# Substitutions in a minibinder against a PEP-CTERM protein

The target is a bacterial PEP-CTERM sorting domain-containing protein.

Target sequence: MRSFKQALMVGIALTALAAGGAQAASYSVSVITGLSGGSGFDTLSTPPAFSGSTASASFTYNGSLSFNNSAPQNNPSNPPGDLNSSFGFSAANVSAYSGSGTVTYQGTQVANFGTLAGFLSSSGSVAGYGYGSWYNISLGNLAAGTSLTITHDDGISLYRNGTRVAGGVSGPTSVVTDTFNNLAAGTYTLYYSRQNGTPSVLQVAVPEPASLALFGAGLLGLGYVRRRRTDKAA

Starting minibinder: MTAQEMFDELDRIGRELSRAIDDGTLTDELAEEILERASRYEELFPTAEERAAEEGISPDRFNDDRKIFGWLMRGKAEFEAR

All structures and binding outcomes here are computed predictions, and none has been measured experimentally.

## N63M+D64N

The binder with N63M+D64N should bind less avidly than the starting sequence, which remains the working design. Both positions lie on binder helix 4. M63 gains packing against target Y129, and N64 removes a negative charge near target D153 and D154. However, D64 rests against target S174 and P199, whereas N64 only grazes T173 and S174. Binder K67 also loses target N196, and binder R74 its hydrogen bond to target S39. These losses may outweigh the relief of charge repulsion.

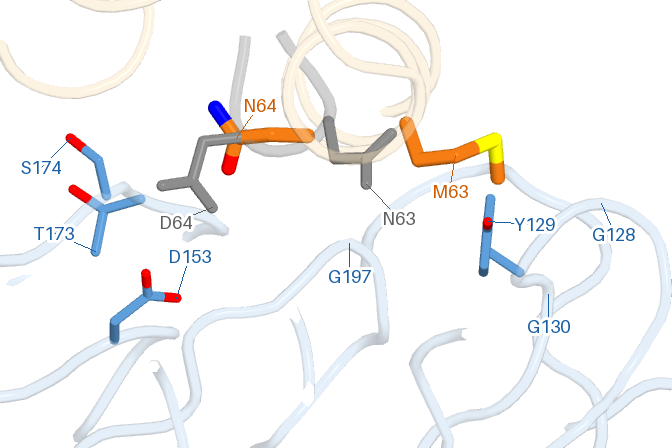
N63M and D64N near target Y129, D153, T173 and S174, with old side chains in gray, new ones in orange and target residues in blue. Dashes in these pictures mark polar contacts in a single prediction; the discussion ignores those that don't recur across predictions.

## F45T+D60V

With F45T+D60V in place, predicted binding is weaker than for the working design. Position 45, on helix 2, makes no lasting target contact with either side chain. On helix 4, D60 hydrogen-bonds to target T198 and lies against T198 and P199. Valine, whose side chain cannot hydrogen-bond, keeps only P199. That is a plausible cost, although losing the phenylalanine could also affect the binder's fold.

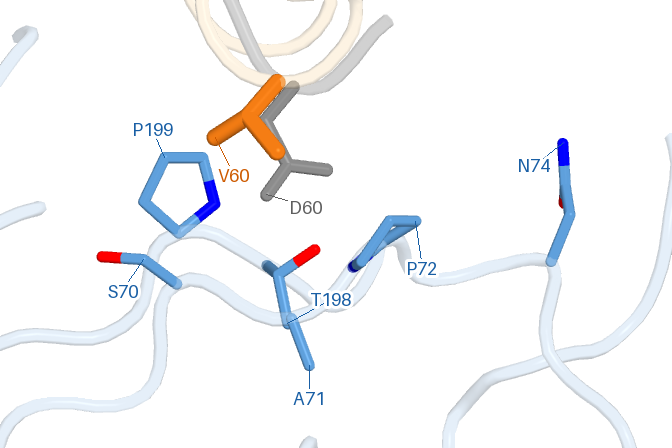
D60V beside target A71, T198 and P199.

## S18D+R66T

Evaluated in the model, S18D+R66T binds far more weakly than the working design. S18, on helix 1, touches target V169 and hydrogen-bonds to the backbone of G171, while R66, on helix 4, leans on target Y129. The variant has no reliable docked structure, so its contacts are unknown. Aspartate may be poorly accommodated so near the target backbone, and threonine lacks arginine's reach.

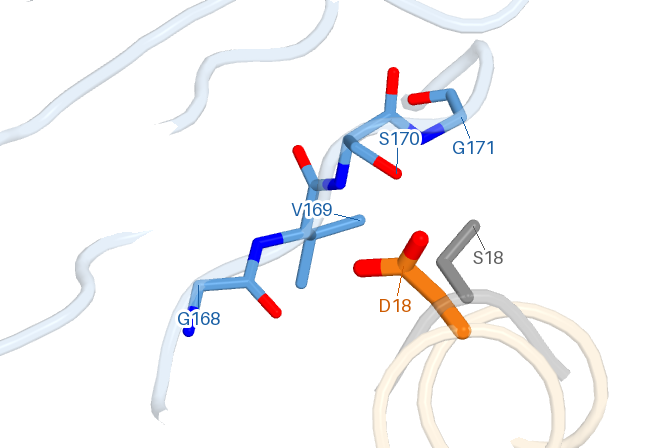
S18D laid onto the earlier design's pose, near target V169, S170 and G171.

## S18D+D64E

Computationally, S18D+D64E compares very unfavorably with the working design, and its placement on the target is uncertain. E64 lengthens the side chain while keeping the negative charge that sits near target D153 and D154. S18D is shared with the previous variant, which casts suspicion on it, but neither pair isolates its effect.

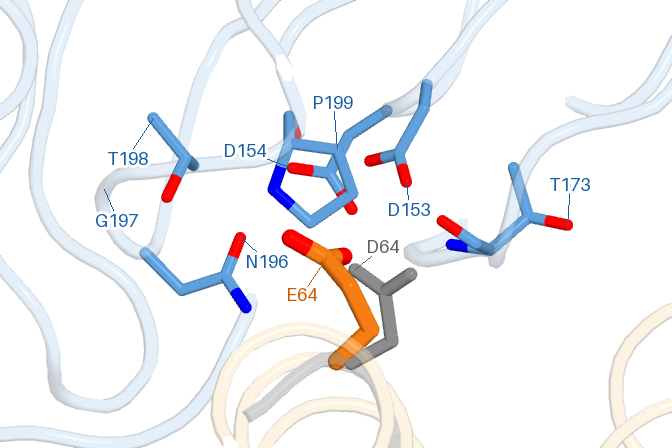
D64E laid onto the earlier design's pose, near target D153, D154 and P199.

## I68V+W71Y

The predicted effect of I68V+W71Y is a large drop in target engagement relative to the working design. On helix 4, I68 meets target P172 and T173. W71 covers target G40, D42, G171 and P172 and hydrogen-bonds to D42. The model cannot place this variant with confidence. Both replacements are conservative but smaller, so the surface around P172 may need the full bulk of the original pair.

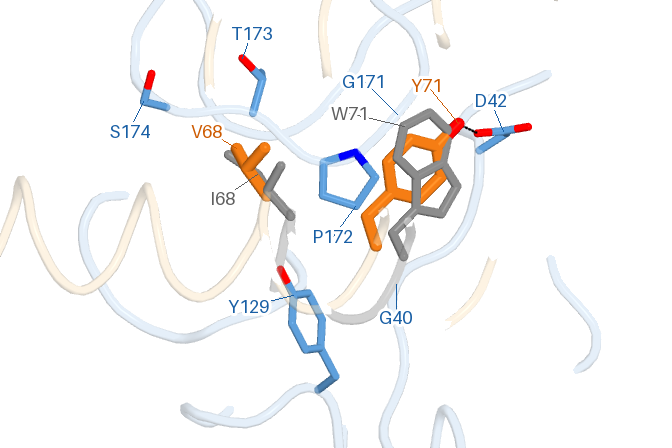
I68V and W71Y near target G40, D42, P172 and T173.

## S18L+W71T

The binder with S18L+W71T should bind far less avidly than the working design, and no dependable binding arrangement emerges. Leucine lacks the hydroxyl of S18 and needs more room beside target V169 and G171. Threonine offers little of the broad surface that W71 spreads between target D42 and P172. Either change could disrupt the fit.

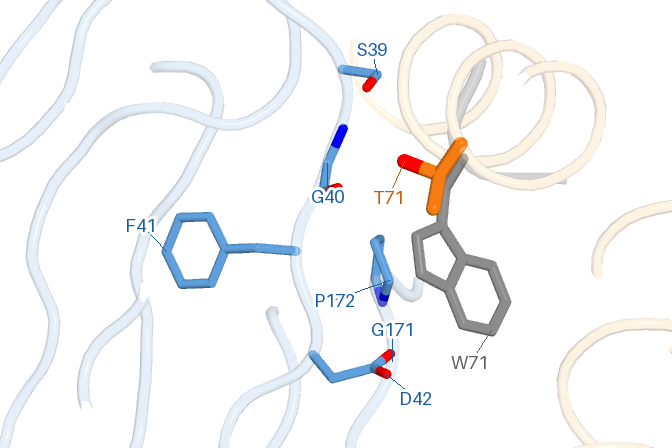
W71T laid onto the earlier design's pose, near target G40, D42 and P172.

## D22W+D60V

With D22W+D60V in place, modelled binding is much weaker than for the working design, with no trustworthy pose. D22, on helix 1, forms a salt bridge with target R164 and hydrogen-bonds to the side chain and backbone of S170. A bulky, neutral tryptophan cannot reproduce that network. D60V came with a smaller decline when paired with F45T, which suggests that D22W adds a cost of its own.

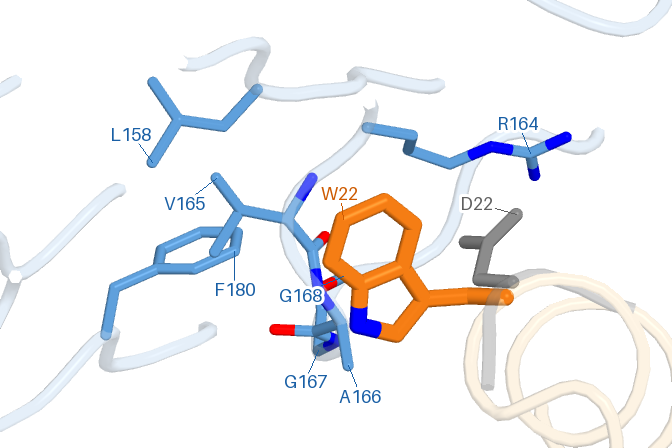
D22W laid onto the earlier design's pose, near target R164, G167 and G168.

## R19L+D64I

In the model, R19L+D64I binds far more weakly than the working design and finds no convincing position on the target. Leucine on helix 1 cannot keep the salt bridge from R19 to target D178. Isoleucine removes the repulsive charge of D64 but brings a greasy, branched side chain to a partly polar site beside target S174. Their separate effects are unknown.

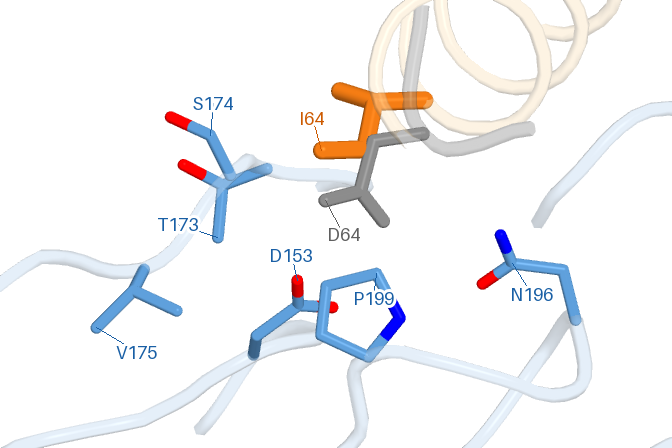
D64I near target D153, S174 and P199.

## D64Q+W71Y

Computationally, D64Q+W71Y fares far worse than the working design, again without a reliable complex. Glutamine is neutral and polar, so it should ease repulsion from target D153 and D154. Tyrosine, however, changes both the ring area and the hydrogen-bond geometry that W71 presents to target D42. Both variants containing W71Y lose heavily, consistent with a preference for tryptophan.

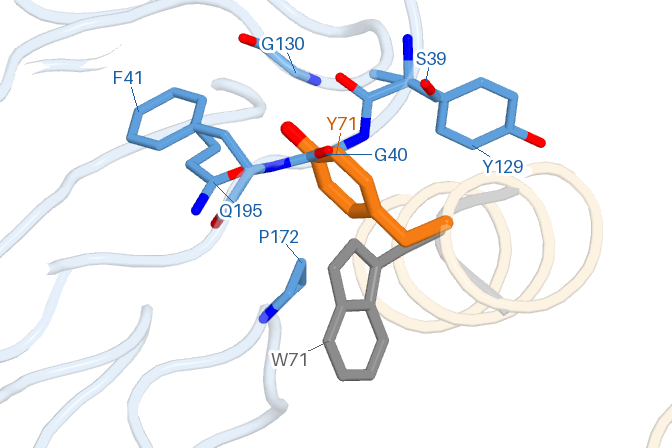
W71Y laid onto the earlier design's pose, near target S39, G40 and P172.

## E36A+L44E

Predicted target engagement improves with E36A+L44E, and this variant becomes the working design. Both positions are on helix 2, and neither makes sustained contact with the target before or after substitution. The contacts therefore do not explain the gain. Alanine favors helices, and moving a negative charge can alter a binder's internal electrostatics, so an indirect effect is possible.

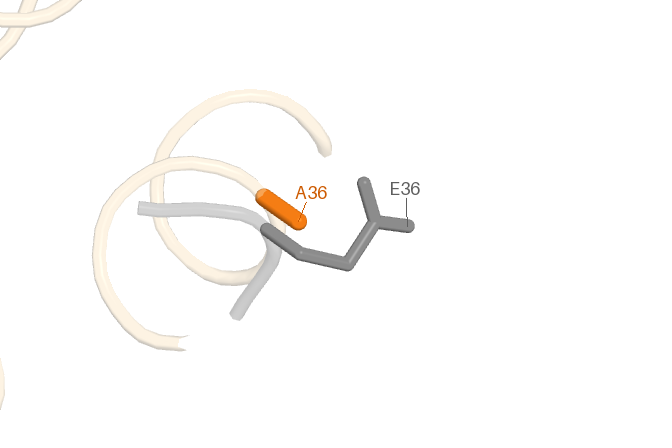
E36A, with no target residue close enough to be drawn.

## I21F+D60T

The binder with I21F+D60T should bind far less avidly than the new working design, and its docking is unresolved. I21, on helix 1, has no persistent target contact, but a larger ring there could disturb the binder's own packing next to D22. Threonine at 60 can still hydrogen-bond, though perhaps not with the geometry that aspartate offers target T198.

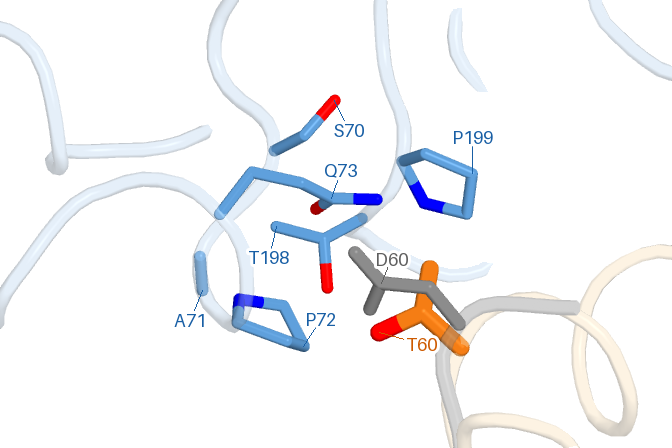
D60T laid onto the earlier design's pose, near target A71, T198 and P199.

## T25V+G75R

With T25V+G75R in place, predicted binding is stronger, and both substitutions join E36A+L44E in the working design. Position 25, in a binder loop, has no steady contact either way. On helix 4, G75 likewise has none, but R75 reaches target D42 and forms a salt bridge. Binder W71 also gains packing against target S39. The new charge pair is an attractive explanation, and replacing glycine may steady the helix, but a contribution from T25V cannot be excluded.

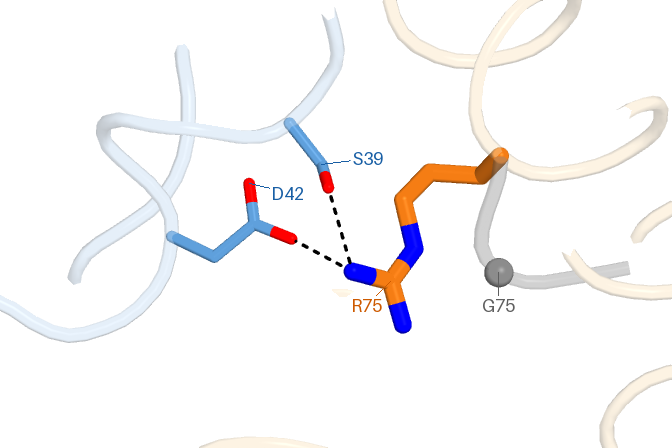
G75R beside target S39 and D42.

## E44L+R75K

As modelled, E44L+R75K binds about as strongly as the working design, which keeps E44 and R75. Restoring leucine at 44 creates no target contact. K75 retains the positive charge but only brushes target D42, without arginine's salt bridge. Unless the two changes offset each other, neither E44 nor that particular bridge is essential. The earlier gain may owe something to nearby positive charge or simply to replacing glycine.

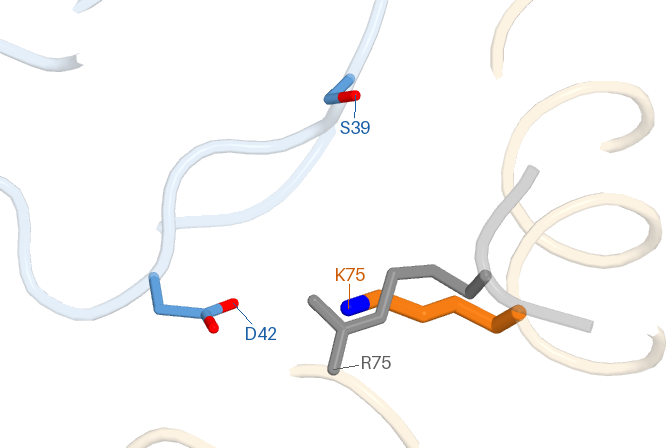
R75K beside target S39 and D42.

## R15Q+K67S

Computationally, R15Q+K67S compares very poorly with the working design, and no credible pose results. R15, on helix 1, lies against target V169 and now forms a salt bridge with D178. K67, on helix 4, pairs with target D153 and D154, hydrogen-bonds to the T173 backbone and packs against P172, Q195 and N196. The variant removes positive charge from both acidic sites, and serine is much too short to stand in for lysine.

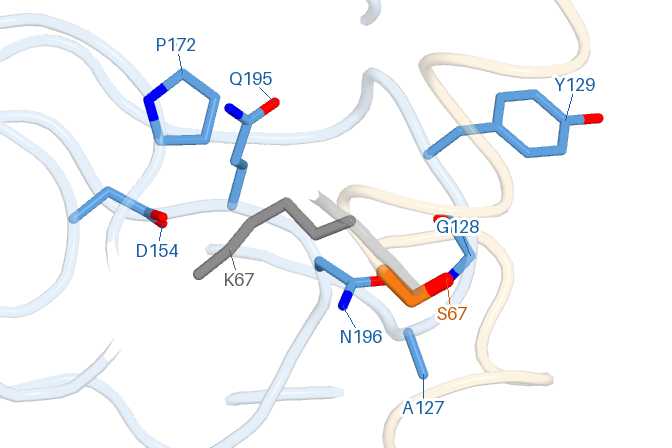
K67S laid onto the earlier design's pose, near target D154, P172, Q195 and N196.

## D60T+W71I

D60T+W71I sharply reduces predicted engagement relative to the working design. T60 keeps contact with target P199 but loses the hydrogen bonds that D60 makes to T198 and the A71 backbone. I71 touches target S39, P172 and N196, but gives up the packing and hydrogen bond to D42. On helix 1, binder S18 and R19 lose target V169, and S18 loses its bond to the S170 backbone. Changes on one helix thus appear to unsettle the other's fit.

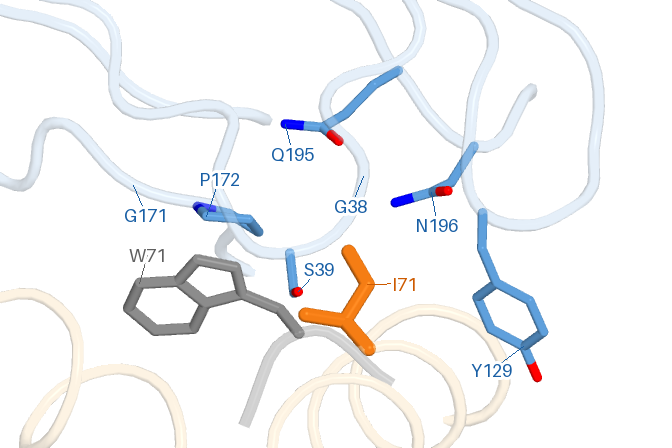
W71I near target S39, P172 and N196.

## S18A+R75Y

The binder with S18A+R75Y should bind far less avidly than the working design. S18 now hydrogen-bonds to the backbone of target S170 and G171, whereas A18 merely skims V169 and G171. Y75 loses the salt bridge to target D42 and gains nothing lasting. Binder D22 acquires a salt bridge to target R164, but its packing on S170 goes, as do the links from binder D60 to target A71 and binder W71 to target S39. Even small alanine lacks serine's hydroxyl, suggesting that size alone is insufficient, although R75Y may share responsibility.

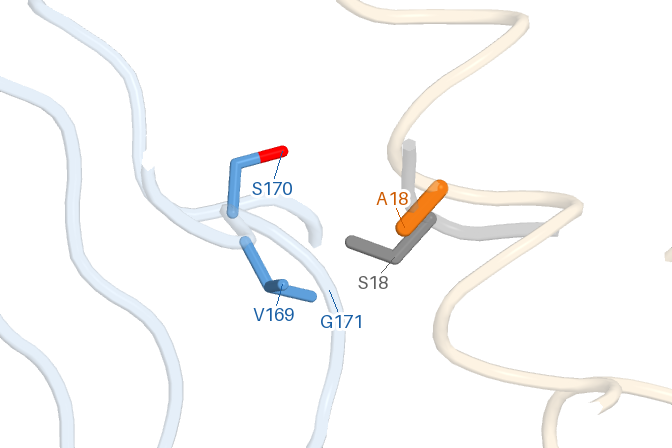
S18A beside target V169, S170 and G171.

## D22I+K67S

With D22I+K67S in place, computed binding is much weaker than for the working design, and the complex cannot be modelled reliably. Isoleucine cannot make the side-chain hydrogen bonds that D22 offers target S170, while serine again removes the charge facing target D153 and D154. Each helix gives up a polar anchor, so the decline cannot be assigned to one.

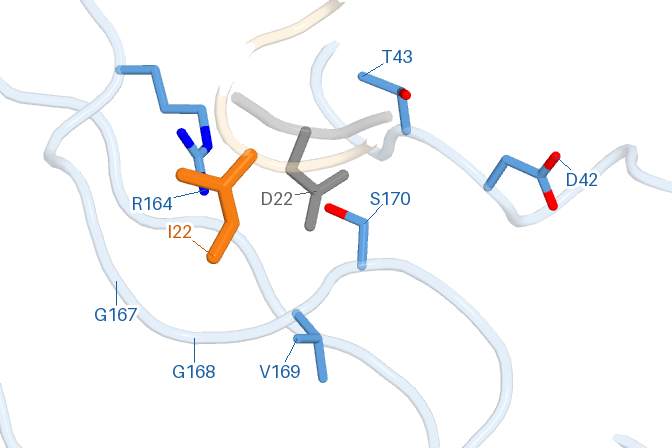
D22I laid onto the earlier design's pose, near target R164, V169 and S170.

## D60K+I68L

In the model, D60K+I68L binds far more weakly than the working design. K60 hydrogen-bonds to the backbone of target N196 and T198 but leaves A71 and P199. L68 barely reaches target P172, where I68 fits against both P172 and T173. Salt bridges rearrange, with target D178 passing from binder R15 to R19 and binder D22 pairing with target R164. Binder D22 and N63 lose hydrogen bonds to target R164 and T198, respectively. The new polar contacts apparently do not make up for the altered fit.

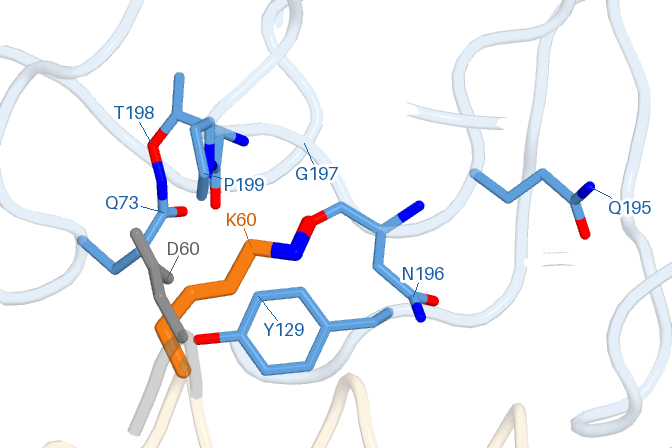
D60K near target N196, G197, T198 and P199, with the old binder laid onto the new pose.

## T25V+E36A+L44E+G75R

The best design overall carries T25V+E36A+L44E+G75R. It is predicted to bind far better than the starting sequence, and its interface is modelled with confidence.

Final minibinder: MTAQEMFDELDRIGRELSRAIDDGVLTDELAEEILARASRYEEEFPTAEERAAEEGISPDRFNDDRKIFGWLMRRKAEFEAR

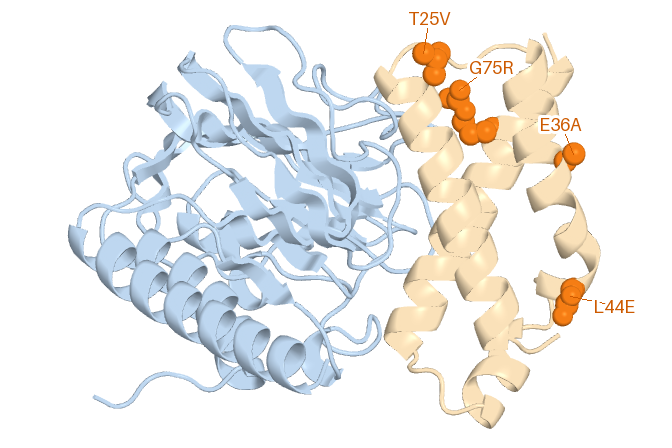
The whole final complex, with the target in pale blue, the binder in pale orange and side chains that differ from the start as orange spheres.

## What the target wants

The predictions favor a binder whose helices 1 and 4 together grip the target stretch from V169 to S174. On helix 1, they favor a small hydroxyl side chain at S18 for the target backbone at S170 and G171, and a carboxylate at D22 for target S170. Binder R15 and D23 supply complementary charges to target D178 and R164, while binder D11 hydrogen-bonds to target S174.

On helix 4, they favor aspartate at 60 for target T198 and A71, a long cation at K67 for target D153 and D154, and the shapes of I68 and W71 over target P172. W71 also hydrogen-bonds to target D42, beside which arginine or lysine at binder position 75 appears suitable. Binder D64 looks electrostatically awkward, yet no variant replacing it improves the prediction.

The predictions argue against shrinking W71, replacing the polar anchors with hydrophobic side chains, or removing the cations that face target aspartates. Because every variant carries paired substitutions, these single-position preferences remain inferences. The predicted gains come from keeping the existing interface residues and changing positions that initially make no steady contact with the target.